# Designing a nanobody against heptaprenylglyceryl phosphate synthase

The target was heptaprenylglyceryl phosphate synthase from Staphylococcus carnosus.

Target sequence: MYDIKKWKHVFKLDPAKTISDEDLDKICMSETDAIIIGGTDNVTEDNVIQLMSRVRRYPLPLVLEISNLESTMPGFDFYFAPMVLNSRDVTYHNGILLEALKEYGHMMDFDEVIFQGYVVLNPDSKVAEKTQANTDIDTQDIEAYALMTDKVYRFPIMYIEYSGTFGDMEKVRAAKDNLEEAHIFYGGGISSISDAKAAAGVADTIVVGNLVYNDIKQALKTVKIKGKS

Starting nanobody, numbered sequentially along the chain: EVQLVESGGGLVQPGGSLTLSCAASGSTSISAFMAWYRQAPGKKRELVAEIFWRGLANYMDSVKGRFTISRDNAKNSVYLQMNSLRAEDTAVYYCAANFKDSDGDWALHWGQGTLVTVSS

A model of the two together, with the target as the first chain:
């Protein structure tokens, strides 16, 4: 069984986007700790399973980020079940999770289902618009969401999402300082090894997503936060 | 432990047919996908066909309309019906499937391969 708390670097691949066999080989043969399959729009059973079958040729952990019921399926090492804590829409707070549990809860291995306190912080992102996130939150709010994740829900992961912009590392550190048991993931706006190092200095795990599609060479360099230093 | 055993290979004339079978043993999980790969001498192993747990199938372009993949989830088995065989189809055919191993980890498992020779 893989240990998520050892993960420092992961790539997130969007099943609705195209990645060549050559580029996928580079990503999967890198020393990244895991692959997350997930996206915001047009995530379907067909495109999830097709990307999964391609990644499964490589000996690394594979995660499905649950975004809708119809694209949830067996065969992943872990399932990330986000609860968008700062959403005003109950669907994204806990509604998708409820529907997934109704459909698949009887056959889930709950050691593989990883609940997340998910906080969306970029007001200009598609994910903020889709989830109706209240991004007008300060450091005190972030500290409270960390306590909510760690002590109230007792979720194993807090996930800070800045999608599309490199976030405020002081807010990430404030969250980290208020987590006793939960592991903190950071995603959003990592566009260079310098960004990756800055995020890795405050988060337990960094998630590199869009950079894979925008500049694969820079994306591959971000794996260096794990090694040789 | 999970083992995949192929059968049904052999020598066949151009235009002929063969059915490949692969049975999995030692798994308690359903496989998300099962597949046939092939490897000709001096070439890289290539995906021929795959079938997903709900029955959706994909094929490489050169075999579309000639090959049919199917699966039997109750038997943990996958089949490849190969029709209108050509000399270019000569290869070792490998069964592959995504199963949970005894350590609880998902992995791609491979059979030992079965030789298909298409020759007059």
């Amino acid at each position: 069984m893989y240990d998520i708390k050892k993960w420092k670097h992961v790539f997130k691949l969007d099943p609705a986007k195209t990645i060549s066999d050559e580029d996928l080989d580079k990503i999967c043969m890198s020393e990244t700790d895991a692959i997350i399959i997930g996206g915001t729009d047009n995530v379907t059973e067909d495109n999830v399973i097709q990307l999964m079958s391609r990644v499964r040729r490589y000996p690394l952990p594979l995660v499905l980020e649950i975004s809708n019921l119809e694209s949830t399926m067996p065969g992943f090492d872990f399932y990330f079940a986000p609860m968008v804590l700062n959403s005003r829409d109950v669907t994204y707070h806990n509604g998708i999770l409820l529907e997934a549990l109704k459909e698949y809860g009887h056959m889930m291995d709950f050691d593989e289902v990883i609940f997340q306190g998910y906080v969306v912080l970029n007001p200009d992102s598609k994910v903020a618009e889709k989830t109706q996130a209240n991004t007008d939150i300060d450091t005190q709010d972030i500290e409270a969401y960390a306590l909510m994740t760690d002590k109230v829900y007792r979720f194993p992961i807090m996930y800070i999402e800045y999608s599309g912009t490199f976030g405020d590392m002081e807010k990430v550190r404030a969250a980290k300082d208020n987590l006793e048991e939960a592991h903190i993931f950071y995603g959003g706006g990592i566009s260079s090894i310098s960004d990756a190092k800055a995020a890795a200095g405050v988060a337990d795990t960094i998630v590199v997503g869009n950079l894979v599609y925008n500049d694969i060479k820079q994306a591959l360099k971000t794996v260096k936060i794990k090694g040789k230093s | 432990e999970v083992q995949l055993v192929e059968s049904g290979g052999g020598l066949v004339q151009p235009g002929g047919s063969l059915t490949l079978s692969c049975a999995a043993s030692g798994s308690t999980s359903i496989s998300a996908f099962m597949a046939w790969y092939r490897q000709a001498p001096g070439k890289k192993r290539e995906l021929v066909a795959e079938i997903f747990w709900r029955g959706l199938a994909n094929y490489m372009d050169s075999v579309k309309g000639r090959f049919t993949i199917s699966r039997d989830n109750a038997k943990n088995s996958v089949y490849l019906q190969m029709n209108s065989l050509r000399a270019e189809d000569t290869a070792v055919y490998y069964c592959a499937a995504n199963f949970k191993d005894s350590d609880g980890d998902w992995a791609l498992h491979w059979g030992q391969g079965t030789l298909v020779t298409v020759s007059s």

All structures and binding outcomes here came from computational prediction, and none was measured experimentally.

## Round 1: p.Ile30Trp/p.Phe52Leu/p.Trp53Val

In the starting binder, Ile30 of CDR1 grazed target Pro74. In CDR2, Phe52 lay against target Ile49 and Gln50, and Trp53 against target Met73 and Pro74.

The variant ranked far worse. It could not be placed confidently on the target, so its contacts were unknown. Shrinking two aromatic side chains may have removed important packing, although the bulky Trp30 could also have interfered.

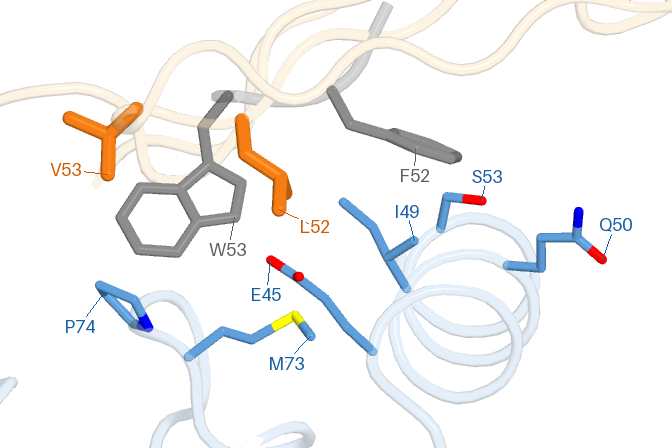
Binder changes p.Phe52Leu/p.Trp53Val near target Ile49, Gln50, Met73 and Pro74, with old side chains gray, new ones orange and target residues blue. Here and below, any dashes link polar atoms that lie close in one sampled model; the text follows the consensus of the predictions, so the two can differ.

## Round 2: p.Trp53Tyr/p.Asp103Ser/p.Asp105Lys

Binder Trp53 rested on target Met73 and Pro74. In CDR3, Asp103 only brushed target Met1, while Asp105 hydrogen-bonded to the Met1 backbone and sat close to target Asp77.

This design was predicted to bind far better and became the parent sequence. Tyr53 kept the old packing and added target Ile49, Ser103 formed a backbone-to-backbone hydrogen bond with target Met1, and Lys105 lay against target Tyr2. The backbone of binder Trp106 also bonded to target Arg56. Relief of repulsion between the two aspartates was a plausible contributor, but no change was tested alone.

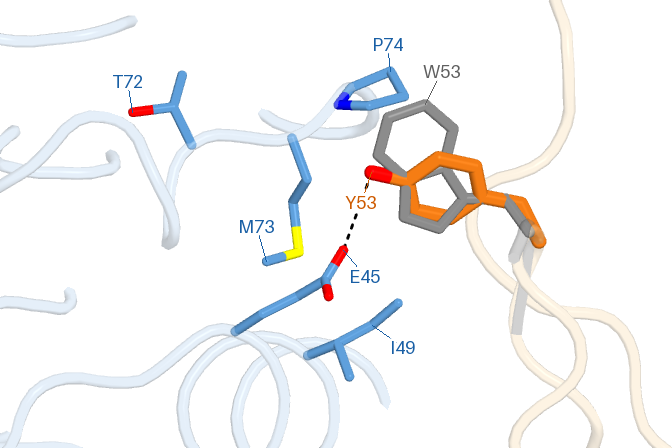
Binder change p.Trp53Tyr beside target Ile49, Met73 and Pro74.

## Round 3: p.Tyr53Trp/p.Leu56Arg/p.Lys105Asn

Binder Tyr53 touched target Ile49, Met73 and Pro74, Leu56 touched target Asp46, and Lys105 touched target Tyr2.

Together the changes were predicted to be harmful. Trp53 traded target Ile49 for a hydrogen bond to target Glu45, binder Arg56 formed a salt bridge with target Asp46, and Asn105 bonded to the backbone of target Met1. However, binder Glu50 and Asn98 lost their hydrogen bonds to the target. Those losses, or the missing charge at binder position 105, may have outweighed the gains.

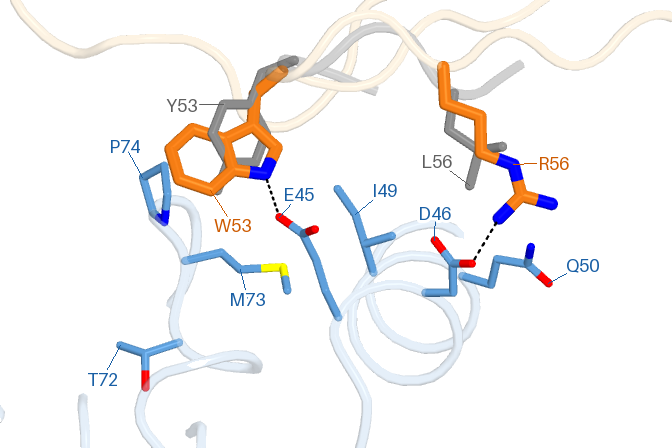
Binder changes p.Tyr53Trp/p.Leu56Arg with target Glu45, Asp46, Met73 and Pro74.

## Round 4: p.Lys105Arg

Binder Lys105, which leaned on target Tyr2, was exchanged for another long, positive residue.

The rank was essentially unchanged, and lysine stayed. Arg105 also met target Tyr2, although binder Ala32 lost touch with target Met52, and Trp106 and Leu108 gave up contacts with target Arg56. Either basic side chain seemed to suit this spot near target Asp77.

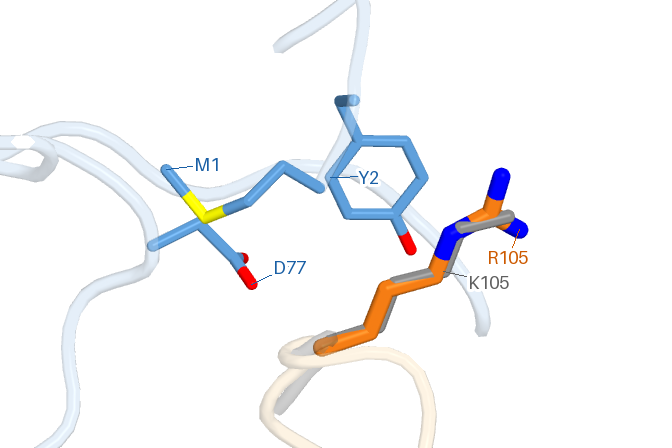
Binder change p.Lys105Arg near target Met1, Tyr2 and Asp77.

## Round 5: p.Tyr53Trp/p.Ala57Thr/p.Lys105Tyr

Binder Tyr53 covered target Ile49, Met73 and Pro74, Ala57 had no stable contact, and Lys105 met target Tyr2.

By the score, the variant was slightly inferior. Trp53 again exchanged target Ile49 for a bond to Glu45, and Tyr105 lay against target Met1 and Tyr2, bonding to the Met1 backbone. Binder Asn98 and Ser103 lost their bonds to target Arg56 and Met1, respectively, so the new contacts perhaps fell just short of replacing the old.

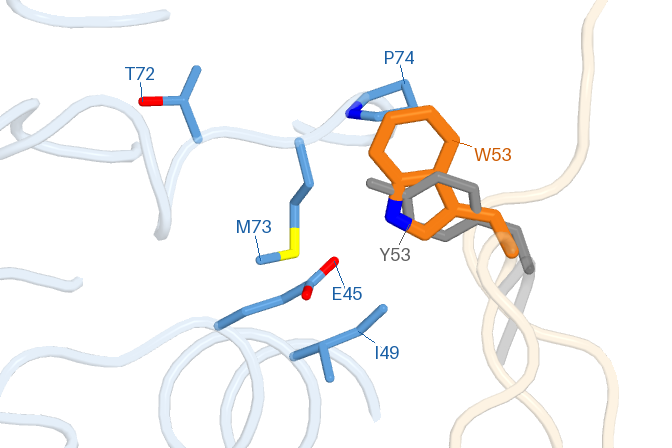
Binder change p.Tyr53Trp beside target Glu45, Ile49, Met73 and Pro74.

## Round 6: p.Asn58Phe/p.Asn98Leu/p.Ser103Asp

Binder Asn58 scarcely reached target Gln50. Asn98 hydrogen-bonded to target Arg56 and the Gly75 backbone, and Ser103 paired its backbone with that of target Met1.

The design ranked better and became the parent sequence. Phe58 settled against target Gln50, Leu98 packed against target Arg56 and Gly75, and Asp103 kept the backbone bond, which needs no particular side chain. Binder Phe33 took over from Ala32 in touching target Met52. Added nonpolar packing probably helped, since even polar residues such as glutamine and arginine offer carbon stems to lie against.

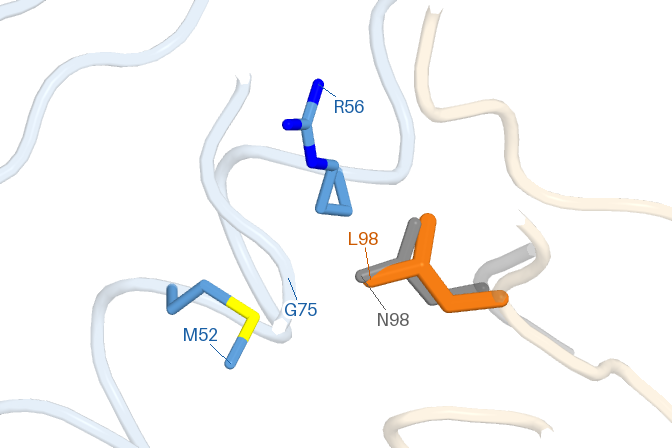
Binder change p.Asn98Leu with target Met52, Arg56 and Gly75.

## Round 7: p.Ala32Gly/p.Phe33Gln/p.Leu56Tyr

Binder Ala32 grazed target Pro74 and Gly75, while Phe33 spanned target Met52, Ser53 and Arg56. Binder Leu56 now only skimmed target Glu45, Asp46 and Ile49.

Predicted binding was far worse, and no reliable arrangement of the complex emerged. Loss of the Phe33 ring was a likely cause, but a more flexible loop with glycine, or the larger Tyr56, could have contributed.

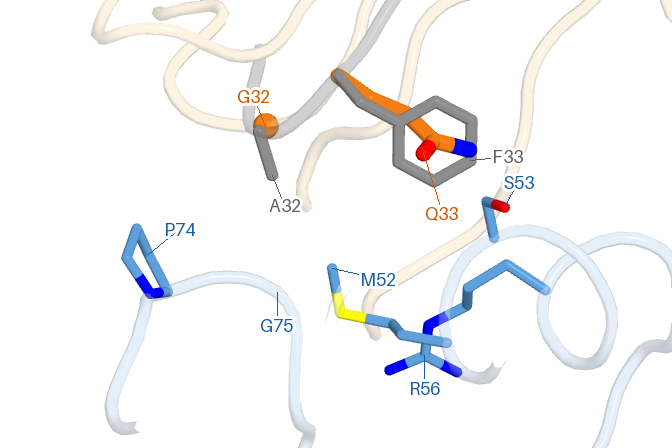
Binder changes p.Ala32Gly/p.Phe33Gln near target Met52, Ser53, Arg56 and Pro74.

## Round 8: p.Phe52Val/p.Trp106Gln/p.Leu108Trp

Binder Phe52 touched target Ile49, and Leu108 touched target Arg56 and Arg57. Binder Trp106 lay along target Gly75, Phe76 and Asp77, hydrogen-bonding to the Phe76 backbone and, through its own backbone, to Asp77.

The set was predicted to be harmless but was not carried forward. Val52 still reached target Ile49. Gln106 lost target Phe76 but retained Gly75 and Asp77, and Trp108 bonded to the backbone of target Arg56. Gains elsewhere, including a salt bridge from binder Glu50 to target Arg57, may have offset the lost packing.

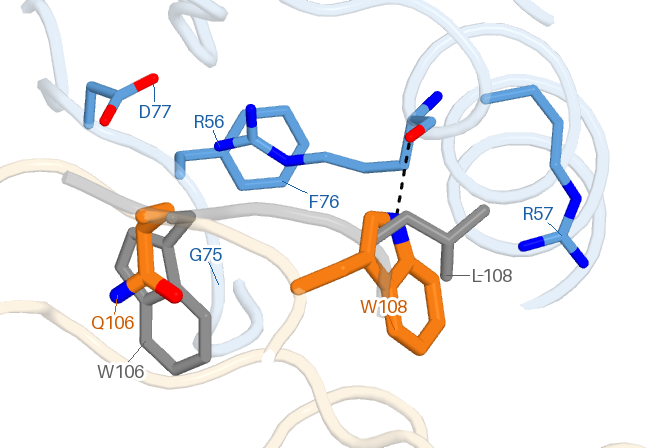
Binder changes p.Trp106Gln/p.Leu108Trp with target Arg56, Arg57, Phe76 and Asp77.

## Round 9: p.Phe52His/p.Asp103Phe/p.Trp106Thr

Binder Phe52 sat on target Ile49, Asp103 shared a backbone bond with target Met1, and Trp106 covered target Gly75 through Asp77.

This combination ranked far worse. His52 and Phe103 preserved the old contacts, but Thr106, despite backbone bonds to target Arg56 and Asp77, no longer covered that loop. Binder Tyr37, Tyr53 and Phe58 also lost packing. Threonine may have been too short for a surface that both tryptophan and glutamine could reach.

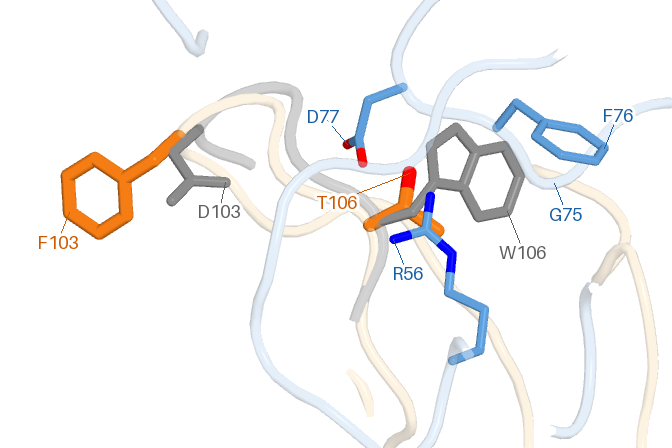
Binder changes p.Asp103Phe/p.Trp106Thr with target Arg56, Gly75, Phe76 and Asp77.

## Round 10: p.Tyr53Trp/p.Ala57Thr/p.Leu98Asn

In the parent sequence, Tyr53 touched target Pro74, Ala57 had no lasting partner, and Leu98 met target Arg56 and Gly75.

The variant ranked about level, leaving the parent sequence in place. Trp53 held target Pro74, Thr57 found no partner, and Asn98 touched target Arg56 while bonding to the Gly75 backbone. Binder position 53 apparently accepted either ring, and position 98 either nonpolar packing or a hydrogen bond.

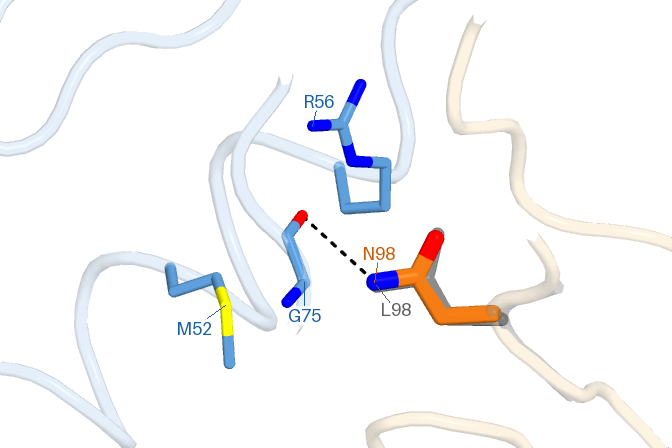
Binder change p.Leu98Asn beside target Met52, Arg56 and Gly75.

## Round 11: p.Lys105Arg

Binder Lys105 still rested on target Tyr2 when this change was repeated in the newer parent sequence.

It made no appreciable difference to predicted binding and was not kept. Arg105 maintained the contact, while binder Phe52 gained target Met73 and Pro74, and Trp106 gained target Arg56. Shared length and charge probably made the two residues interchangeable.

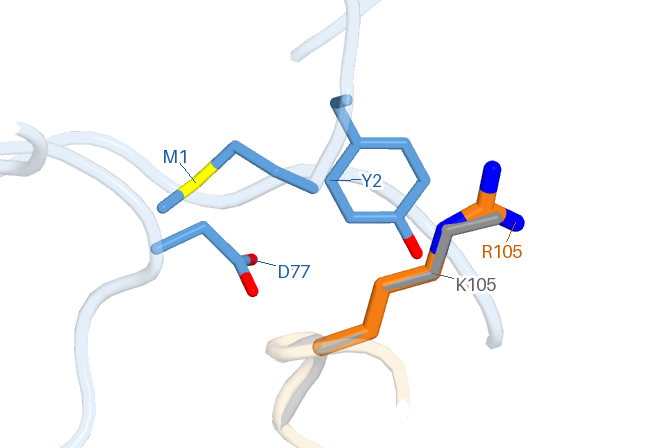
Binder change p.Lys105Arg with target Met1, Tyr2 and Asp77.

## Round 12: p.Leu98Asn/p.Lys105Tyr/p.Ala107Val

Binder Leu98 lay against target Arg56 and Gly75, and Lys105 against target Tyr2. Binder Ala107 made no consistent contact.

The result was far inferior by the score. Asn98 retained only target Arg56, Tyr105 engaged target Met1 and Tyr2, and Val107 remained without a partner. Binder Asp103 lost its bond to target Met1, and Trp106 lost its hold on target Phe76. Asn98 and Tyr105 had each appeared with little penalty, so the branched valine, or the combination, may have distorted CDR3.

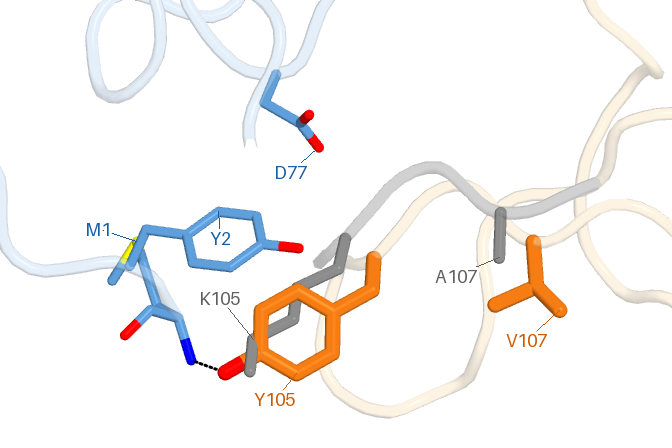
Binder changes p.Lys105Tyr/p.Ala107Val with target Met1, Tyr2 and Asp77.

## Round 13: p.Phe58Leu/p.Lys100Asn/p.Lys105Phe

Binder Phe58 touched target Gln50, Lys100 formed salt bridges with target Asp109 and Glu112, and Lys105 touched target Tyr2.

These changes were predicted to be very harmful. Leu58 and Phe105 kept their partners, but Asn100 had none, and the backbone bonds from binder Asp103 and Trp106 to target Met1 and Asp77 disappeared. Removing two positive charges near acidic target residues was the likeliest explanation.

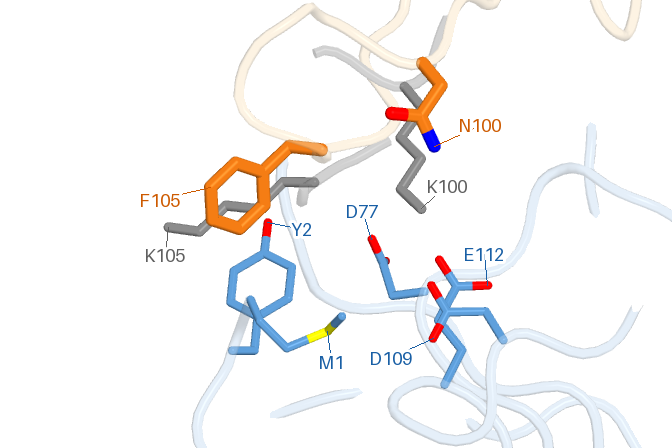
Binder changes p.Lys100Asn/p.Lys105Phe near target Tyr2, Asp77, Asp109 and Glu112.

## Round 14: p.Glu50Ser/p.Leu56Tyr/p.Leu108Gln

Binder Glu50 hydrogen-bonded to target Ser53, Leu56 brushed target Glu45, Asp46 and Ile49, and Leu108 rested on target Arg56 and Arg57.

The design ranked far worse than the parent sequence. Ser50 kept the hydrogen bond, and Tyr56 bonded to target Asp46 and lay against Ile49. However, Gln108 lost target Arg57, and binder Tyr53 lost target Pro74. The contacts did not clearly explain so large a drop, though removing an acid near the target's arginines may have mattered.

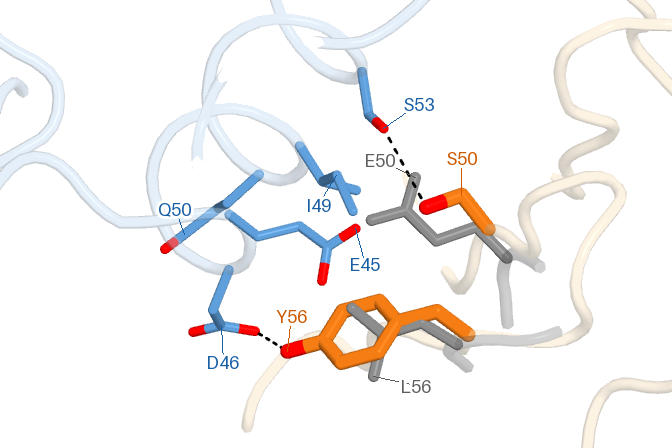
Binder changes p.Glu50Ser/p.Leu56Tyr beside target Asp46, Ile49 and Ser53.

## Round 15: p.Leu56Arg

Binder Leu56, in loose contact with target Glu45, Asp46 and Ile49, was the only residue changed.

With arginine, the design was predicted to bind better and became the parent sequence. Binder Arg56 formed a salt bridge with target Asp46, and Phe58 extended its packing to target Ile49. A long, positive side chain probably suited this acidic stretch of helix better than leucine. The same change had been part of the poorer variant in round 3, showing how a group of changes can hide a useful one.

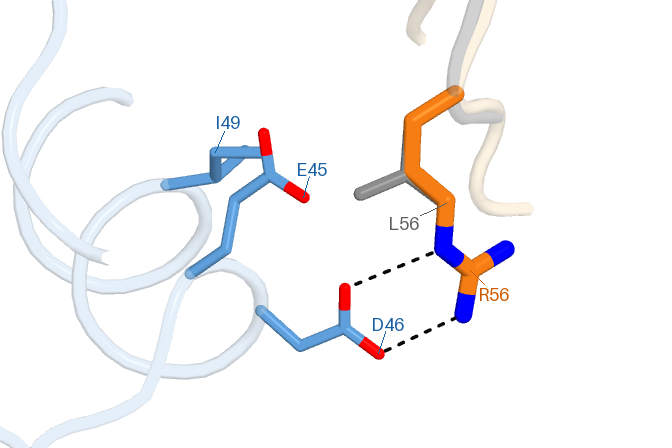
Binder change p.Leu56Arg near target Glu45, Asp46 and Ile49.

## Round 16: p.Phe33His/p.Leu98Glu/p.Lys100Asn

Binder Phe33 covered target Met52, Ser53 and Arg56, Leu98 met target Arg56 and Gly75, and Lys100 paired with target Asp109 and Glu112.

A far worse rank followed. Glu98 gained a salt bridge with target Arg56, but His33 touched only target Ser53, and Asn100 managed just a hydrogen bond to target Glu112. The new charge pair apparently could not replace the lost aromatic packing and lysine salt bridges.

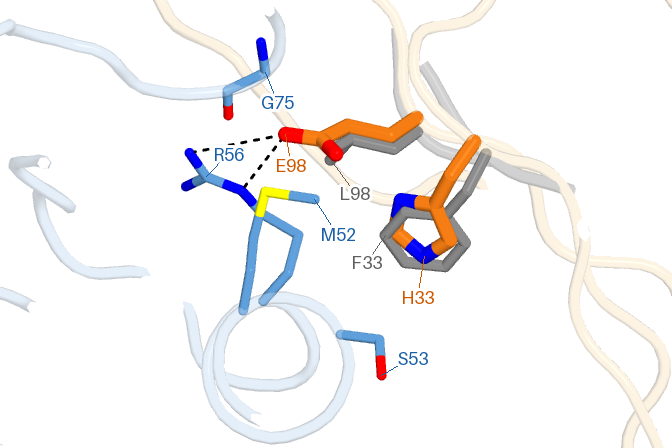
Binder changes p.Phe33His/p.Leu98Glu with target Met52, Ser53, Arg56 and Gly75.

## The final design

The best design came from round 15 and carried p.Trp53Tyr/p.Leu56Arg/p.Asn58Phe/p.Asn98Leu/p.Asp105Lys, position 103 having returned to aspartate. It ranked far better than the start, and its interface was predicted with confidence.

Final sequence: EVQLVESGGGLVQPGGSLTLSCAASGSTSISAFMAWYRQAPGKKRELVAEIFYRGRAFYMDSVKGRFTISRDNAKNSVYLQMNSLRAEDTAVYYCAALFKDSDGKWALHWGQGTLVTVSS

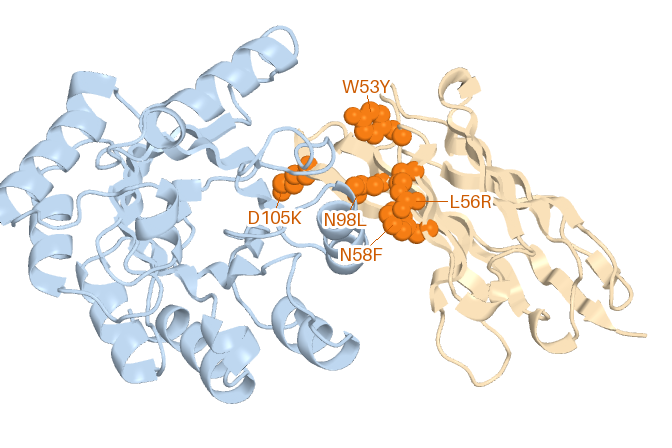
The whole final complex, with the target pale blue, the binder pale orange and side chains that differ from the start as orange spheres.

## What this target wants from a binder

The predictions favored long, positive binder side chains near the target's acids: Arg56 facing target Asp46, Lys100 facing target Asp109 and Glu112, and lysine or arginine at 105 against target Tyr2, near Asp77. Only p.Leu56Arg was predicted to be helpful in isolation, so the other preferences were largely inferred from grouped changes.

They also favored aromatic and nonpolar packing, with binder Phe33 on target Met52, Ser53 and Arg56, Phe58 on target Ile49 and Gln50, and tyrosine or tryptophan at 53 on target Pro74. Binder Trp106 covered target Gly75 through Asp77, Tyr37 and Leu108 met target Arg57, and Glu50 bonded to target Ser53. In some combinations, the binder tolerated valine for Phe52, asparagine for Leu98 and glutamine for Trp106.

The predictions disfavored binders with a polar replacement for Phe33, no positive charge at 100 or 105, tyrosine at 56, or small branched residues at 53, 106 or 107. New hydrogen bonds and salt bridges offered no assurance of a better rank when established contacts were lost alongside them.